The target was a glutaminase from Thalassiosirales, possibly a single domain of it: MTSAKVLNAIAILLGCVESQDWQTFEKMTLSNPKTFRALCKAIARCEEFHGMTLLHAVVRYDPPLTIVGKMIDICPDLPSAMDCLGRTPLHVAAGLGASSGLIKLLAASWPDACTAQDEDGKTPLHFACDTSCVLFEDDSNNKSPSRAAPSHKSIRALLAVSLRPATMEDLDEMNPLEYAILSDAGMKTVKLLQQAAALTLMEPRSRSNSPVNALSVSVRAYI

The starting design was a 93-residue minibinder: GLTKRQLRFFLLGKLFVLLADDRWANSDDDDDEEREVIPSNPLYDDEFRARVRARHDRGSGDRYVEVEFPGFRLIFEDRNGRETLSYEILDAN

The two are predicted to dock like this:
């Protein structure tokens, strides 16, 4: 149902995003909310994008927070959209080690993304901790490794919104701490993930009904 | 290779090596300790309980960490600046 004119407009916009020409991007789309909504609908109908939204694409290119905020204000469903692999924009941002501000903006817009699991069972926190995770076919192209180590700031931002992912396992039965260790995360990051996991274990009513047991859980957190 | 359980033992063993190094970086004294540790992840039960033995000789700079889980032992050693990390699979019953 997508016309050649609409596909051409999308291609021009993606070119702006890839070149980080946010002024042109804003003038073409965000200055007119009806235009932006129509583009989001057109992209959603386009099978070539495999469920990816404009927000999935934008978070790849270090966007200004004002641009992302305007996108969400106009189309509030963008943060909750999942591509064909079950990945939200927060998954993508986390896997790229995006800024604390971007992570917090996306997570605040739809907090359930923090515990959303993609087709491999991975949450955004798993993506942040697993520097070998392939986000896009063209990014897995040979020349550019992903990040050398997990981003402490991105992980901290994710945990500030939700601790629950710290103990969740993906389909390979691995938790974020285990991925962080595999990915050579720094000691600050390792300790942060241990603390988050310990706090998750100490949540009332799901773990212990006595003060002595609560104390034991605290001791366990210091592996 | 390693089974999934053995991979978890290996990763937790590496974590204990990292924690020992961090502790030693913040101390001027030699260190020789043995402790029993339970992992913080709720999927880790008593079978992931570890016995950790760690030694640091600040005179020579030598470092040693041994982490023993049921059926699995990880050994880290640094002698004269040569680091080795090895493991043994114990008890084939």
């Amino acid at each position: 149902m997508t016309s050649a004119k609409v596909l051409n407009a999308i291609a021009i916009l993606l070119g702006c995003v890839e070149s980080q020409d946010w002024q042109t991007f804003e003038k073409m789309t965000l200055s007119n909310p009806k235009t932006f909504r129509a583009l989001c609908k057109a992209i959603a109908r386009c099978e070539e994008f495999h469920g990816m939204t404009l927000l999935h694409a934008v978070v790849r290119y270090d966007p200004p927070l004002t641009i992302v905020g305007k996108m969400i204000d106009i189309c509030p469903d963008l943060p909750s959209a999942m591509d064909c692999l079950g990945r939200t924009p927060l998954h993508v941002a986390a896997g790229l080690g995006a800024s604390s501000g971007l992570i917090k903006l996306l997570a605040a817009s739809w907090p359930d993304a923090c515990t959303a699991q993609d087709e491999d069972g991975k949450t955004p926190l798993h993506f942040a901790c697993d520097t070998s995770c392939v986000l896009f076919e063209d990014d897995s192209n040979n020349k550019s490794p992903s990040r050398a180590a997990p981003s402490h700031k991105s992980i901290r931002a994710l945990l500030a919104v939700s601790l629950r992912p710290a103990t969740m396992e993906d389909l390979d039965e691995m938790n974020p701490l285990e991925y962080a260790i595999l990915s050579d995360a720094g000691m600050k990051t390792v300790k942060l993930l241990q603390q988050a996991a310990a706090l998750t274990l100490m949540e009332p009513r799901s773990r212990s009904n006595s003060p002595v047991n609560a104390l034991s859980v605290s001791v366990r957190a210091y592996i | 290779g390693l089974t999934k359980r053995q991979l978890r033992f290996f990763l937790l063993g590496k974590l204990f090596v990292l924690l020992a190094d961090d502790r030693w970086a913040n101390s001027d004294d030699d260190d020789d300790e043995e402790r029993e540790v339970i992992p913080s992840n709720p999927l880790y039960d008593d079978e992931f309980r570890a016995r950790v033995r760690a030694r640091h000789d600040r005179g020579s700079g030598d470092r040693y960490v041994e982490v023993e889980f049921p059926g699995f032992r990880l050994i880290f050693e640094d002698r004269n600046g040569r680091e080795t990390l090895s493991y043994e699979i114990l008890d084939a019953n």

The site was a largely helical surface where the target's hydrophobic Leu177, Ile181, Leu182, Met187 and Leu201 lay among acidic residues such as Glu173, Glu178 and Asp184. The binder met it mainly with its first helix and a loop around Pro42. All structures and effects on binding came from computational prediction, not measurement.

Trial 1 changed the binder's loop, proline 39 to valine and asparagine 41 to phenylalanine. Pro39 had no steady partner, while Asn41 grazed the target's Ala166, Thr167, Asn175 and Leu201. The pair was predicted to be damaging. No reliable pose emerged; losing proline may have loosened the loop, or the ring may have been too bulky.

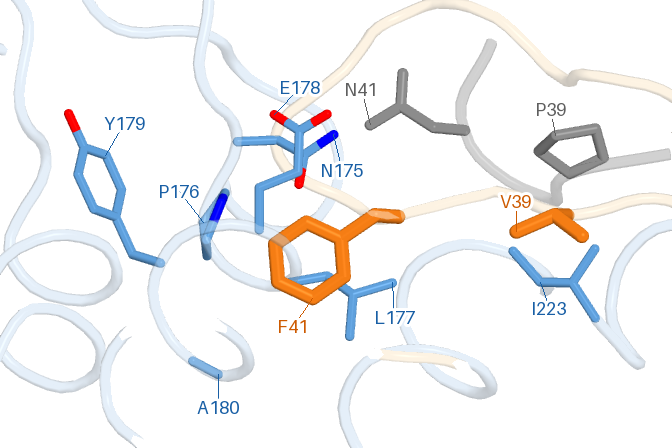
Binder Val39 and Phe41, overlaid on the baseline pose near target Asn175 and Leu177, with old side chains gray, new ones orange and target residues blue. The close-ups each come from a single predicted structure, whose polar contacts are dashed; the text follows the consensus of the predictions, so the two can differ.

Trial 2, again from the starting design, took proline 39 to isoleucine and tyrosine 44 to valine. Of these loop residues, only Tyr44 engaged the target, hydrogen-bonding to Asn175 and Glu178. A predicted loss followed, with the binder's placement uncertain. Valine cannot replace the tyrosine hydroxyl, although the missing proline was again a suspect.

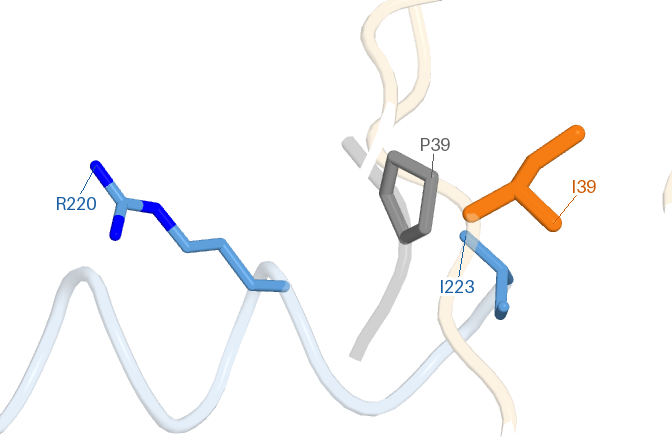
Binder Ile39, overlaid on the baseline pose near target Arg220 and Ile223.

In the first helix, trial 3 changed leucine 15 to tyrosine and leucine 19 to tryptophan. Leu15 had brushed the target's Leu177, Ile181, Val190 and Gln194, and Leu19 had rested against Lys191 and Ile223. This was predicted to be damaging. The new contacts were unresolved, but two large rings could have crowded the helix face.

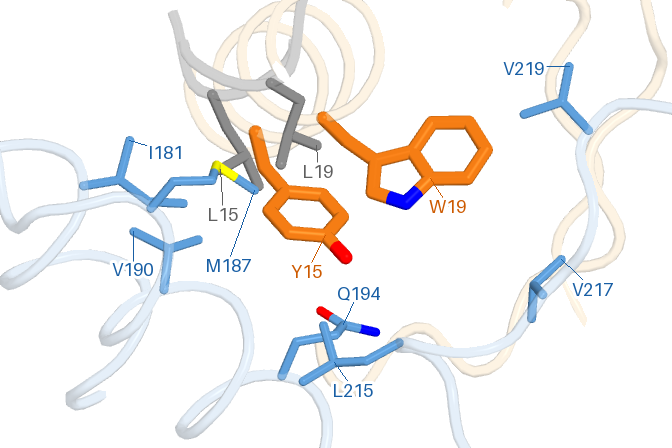
Binder Tyr15 and Trp19 with target Ile181, Met187, Val190 and Gln194.

Trial 4 mutated lysine 14 to asparagine and leucine 19 to alanine, helix residues that had lain against the target's Ile181 and its Lys191 and Ile223, respectively. The result was a predicted loss, without a dependable pose. Both shorter side chains probably offered less packing surface.

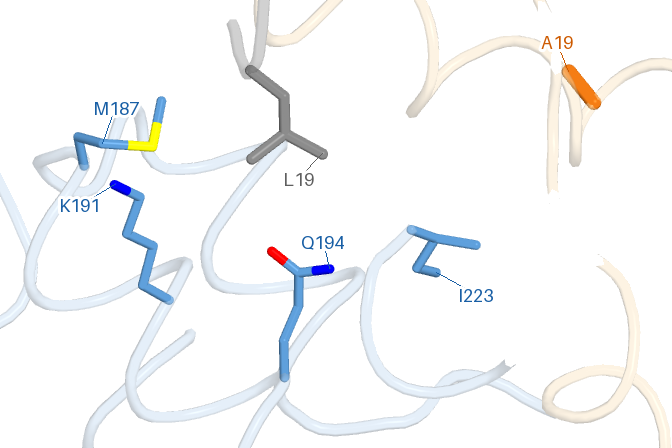
Binder Ala19, overlaid on the baseline pose near target Met187, Lys191 and Ile223.

Trial 5 changed leucine 7 to phenylalanine and leucine 11 to methionine. On the helix, Leu7 had just reached the target's Met174, whereas Leu11 sat against Met174, Glu178 and Leu182. The combination was predicted to be damaging and could not be placed with confidence. Perhaps branched leucine fitted that patch better than flexible methionine, though the added ring could equally have been responsible.

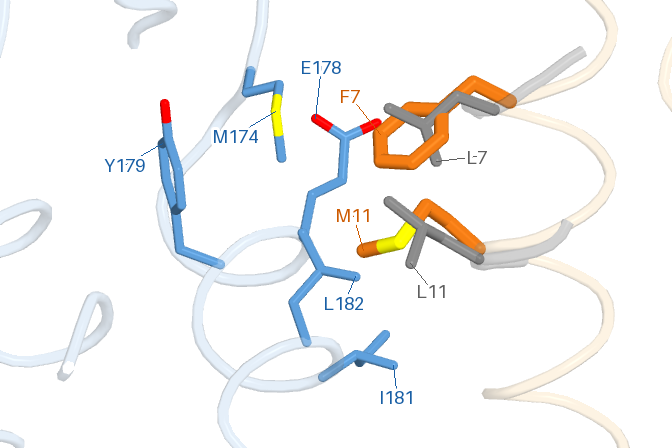
Binder Phe7 and Met11 with target Met174, Glu178 and Leu182.

In trial 6, lysine 4 went to isoleucine and isoleucine 38 to leucine. Lys4, early in the helix, had skimmed the target's Leu171, Asp172 and Glu173; the loop's Ile38 had no lasting contact. A loss was predicted, and the pose was uncertain. Removing a positive charge beside acidic residues was a plausible cost.

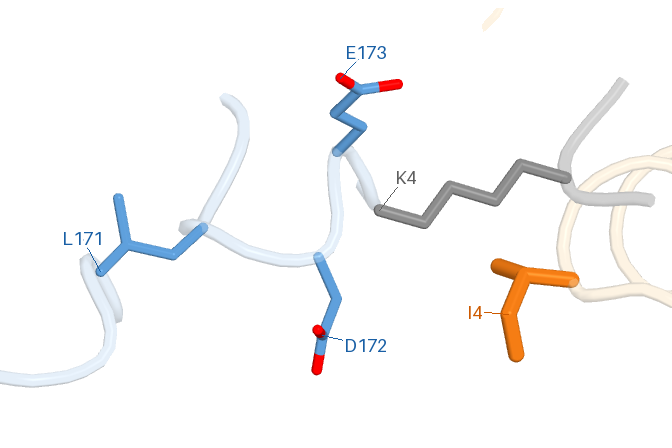
Binder Ile4, overlaid on the baseline pose near target Leu171, Asp172 and Glu173.

Trial 7 changed arginine 8 to asparagine and leucine 19 to glutamate. From the helix, Arg8 had formed salt bridges with the target's Glu169 and Glu178 and a hydrogen bond to the Glu173 backbone, while Leu19 met Lys191 and Ile223. The mutations were predicted to be damaging. No trustworthy contacts emerged, but both made the binder more negative opposite an acidic surface.

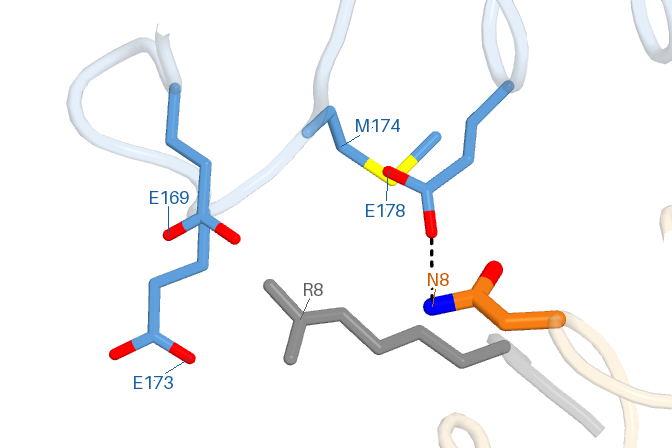
Binder Asn8 with target Glu169, Glu173 and Glu178.

Trial 8 combined leucine 15 to aspartate with arginine 35 to lysine. Leu15 had lightly touched the patch around the target's Ile181, and Arg35, on the first strand, had no regular partner. This brought a predicted loss and no convincing pose. A carboxylate would probably be costly to bury against that largely nonpolar patch.

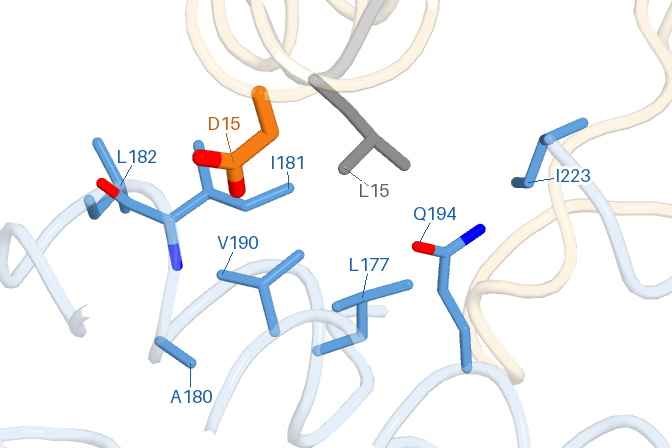
Binder Asp15, overlaid on the baseline pose near target Leu177, Ile181 and Val190.

Trial 9 took lysine 4 to glutamate and arginine 8 to glutamine. Lys4 had bordered the target's Asp172 and Glu173, and Arg8 had paired with Glu169 and Glu178. The change was predicted to be damaging. The geometry was unresolved, although poorer charge complementarity again offered an explanation.

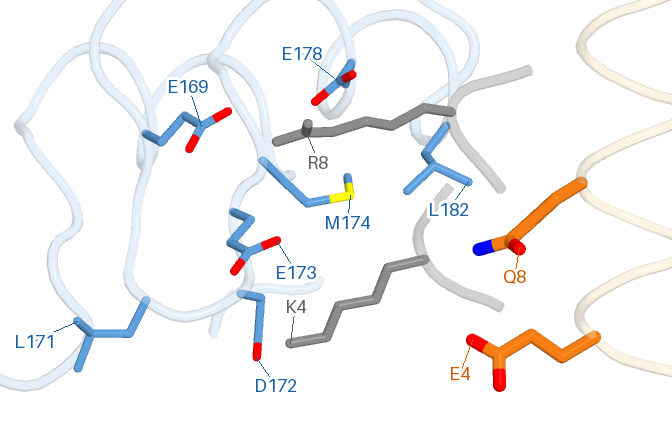
Binder Glu4 and Gln8, overlaid on the baseline pose near target Glu169, Glu173 and Glu178.

Trial 10 changed leucine 15 to valine and phenylalanine 16 to isoleucine. Leu15 had grazed the target's Ile181 patch, and Phe16 had leaned on its terminal Ile223. The outcome was a predicted loss, with no secure placement. Both replacements were beta-branched and may have destabilized the helix.

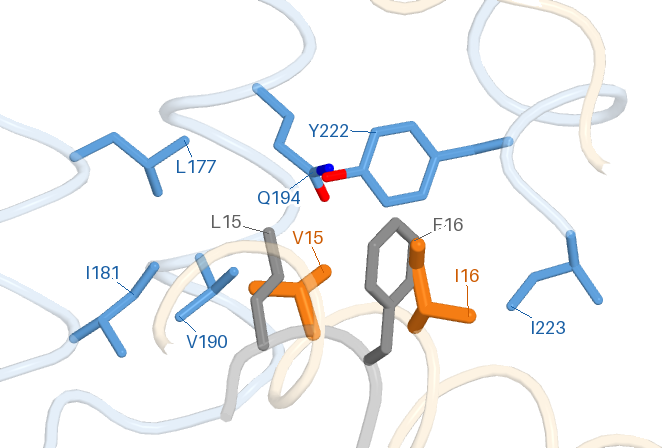
Binder Val15 and Ile16 with target Ile181, Gln194 and Ile223.

Trial 11 mutated phenylalanine 16 to glutamine and asparagine 41 to methionine. Phe16 had lain against the target's Ile223, while Asn41 only brushed Ala166, Thr167, Asn175 and Leu201. The pair was predicted to be advantageous, and both mutations entered the baseline. Met41 packed against the target's Leu177 and Ala197; Gln16 had no steady contact, and the binder's Leu19 also let go of Ile223. A flexible hydrophobic side chain probably anchored the loop better, though neither mutation was tested alone.

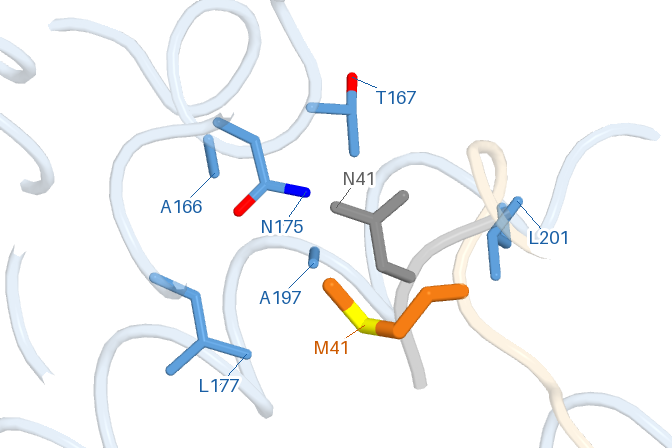
Binder Met41 with target Asn175, Leu177, Ala197 and Leu201.

From this baseline, trial 12 changed lysine 14 to glutamate and serine 40 to threonine. Lys14 had lain along the target's Ile181 and formed a salt bridge with Asp184, while the loop's Ser40 grazed Leu201. The predicted loss was large, and no reliable pose remained. Charge reversal probably turned attraction to Asp184 into repulsion.

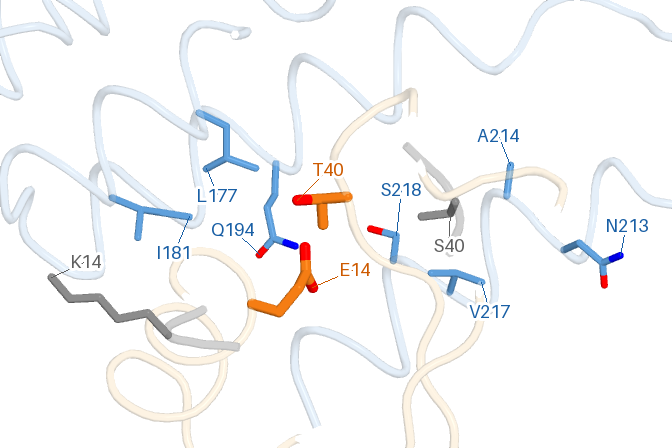
Binder Glu14 and Thr40, overlaid on the baseline pose near target Leu177, Ile181 and Gln194.

Trial 13 took leucine 11 to aspartate and arginine 23 to asparagine. Leu11 had nestled among the target's Met174, Glu178, Ile181 and Leu182; Arg23, farther along the helix, had no consistent partner. This was predicted to be severely damaging. Placement was uncertain, but aspartate would be expected to sacrifice hydrophobic packing and put a like charge beside Glu178.

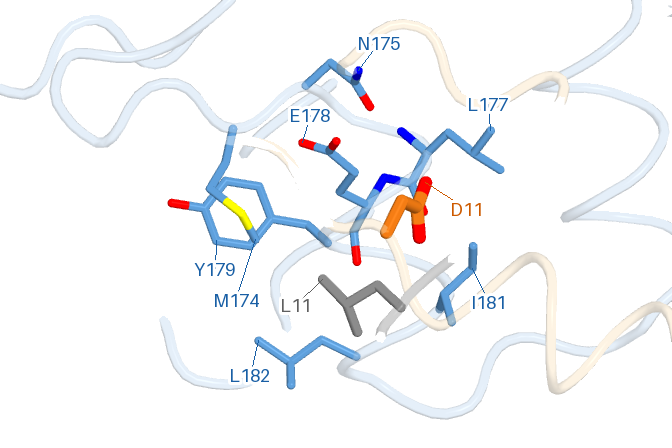
Binder Asp11, overlaid on the baseline pose near target Met174, Glu178, Ile181 and Leu182.

In trial 14, lysine 4 went to glutamine and arginine 8 to asparagine. Lys4 had skimmed the target's Asp172 and Glu173, while Arg8 held Glu169, Glu178 and the Glu173 backbone. A large predicted loss resulted, without interpretable contacts. Neither replacement was acidic, suggesting that simply removing positive charge here was costly.

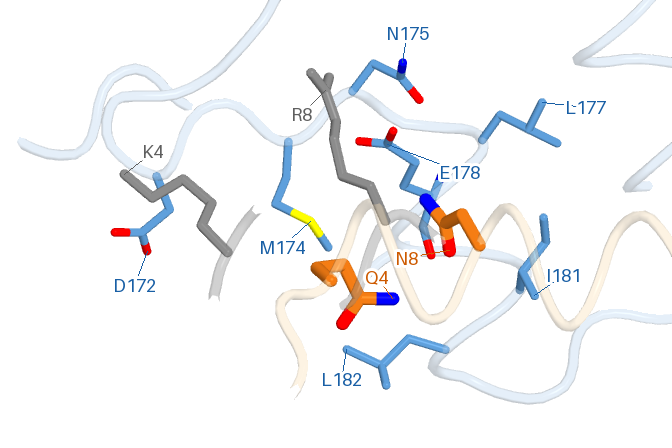
Binder Gln4 and Asn8, overlaid on the baseline pose near target Asp172, Met174 and Glu178.

Trial 15 changed leucine 15 to glutamate and leucine 18 to isoleucine. In this baseline, Leu15 packed against the target's Ile181 and Gln194, and its helix neighbor Leu18 against Met187. The pair was predicted to be strongly damaging and gave no dependable pose. As with aspartate at position 15, charge against a nonpolar surface was a likely problem.

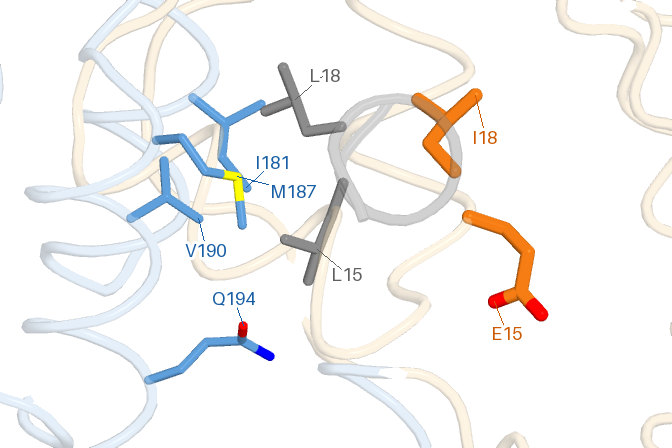
Binder Glu15 and Ile18, overlaid on the baseline pose near target Ile181, Met187 and Gln194.

Trial 16 mutated valine 37 to phenylalanine and leucine 43 to threonine. Val37, on the first strand, had no steady contact in this baseline, and the loop's Leu43 lay against the target's Glu169 and Asn175. The predicted gain was large, and both mutations were kept. Thr43 hydrogen-bonded to the target's Asn175 and packed against Thr167 and Leu201, while Phe37 found no lasting partner.

The pose also shifted. The binder's Phe10 now met the target's Leu182, Lys14 bonded to that residue's backbone, and Met41 reached the target's Ile181, while the binder's Arg8 lost its salt bridges and backbone hydrogen bond. Threonine's hydroxyl and methyl groups plausibly suited this mixed surface, but an indirect contribution from Phe37 could not be excluded.

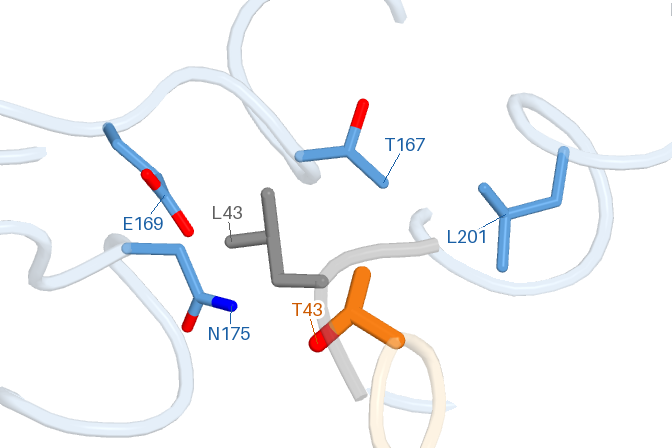
Binder Thr43 with target Thr167, Glu169, Asn175 and Leu201.

That design, carrying Gln16, Phe37, Met41 and Thr43, was the best overall, with a confidently modelled interface and a large predicted gain over the start: GLTKRQLRFFLLGKLQVLLADDRWANSDDDDDEEREFIPSMPTYDDEFRARVRARHDRGSGDRYVEVEFPGFRLIFEDRNGRETLSYEILDAN

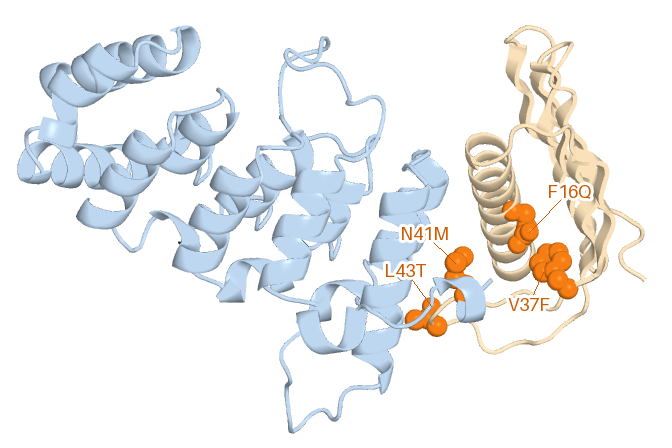
The final complex, with the target pale blue, the binder pale orange and side chains that differ from the start as orange spheres.

Because mutations came in pairs, individual preferences remained inferences. On the binder's helix, the predictions favored hydrophobic Phe10 and Leu11 against the target's Leu182 region, and leucines at 18 and 19, alongside Asp22, against its Met187. They also favored positive side chains, with binder Lys4 and Lys14 pairing with target Glu173 and Asp184, respectively. Every variant lacking Arg8 fared worse, although the final contacts did not explain a need for it.

In the binder's loop, the predictions favored nonpolar Met41 and Pro42 against the target's Leu177, a small hydroxyl-bearing residue at 43 for its Asn175, and tyrosine at 44 for its Glu178. They disfavored acidic side chains at binder positions 11, 14, 15 and 19, large aromatics at 15 and 19 together, and stripping positive charge from the start of the helix.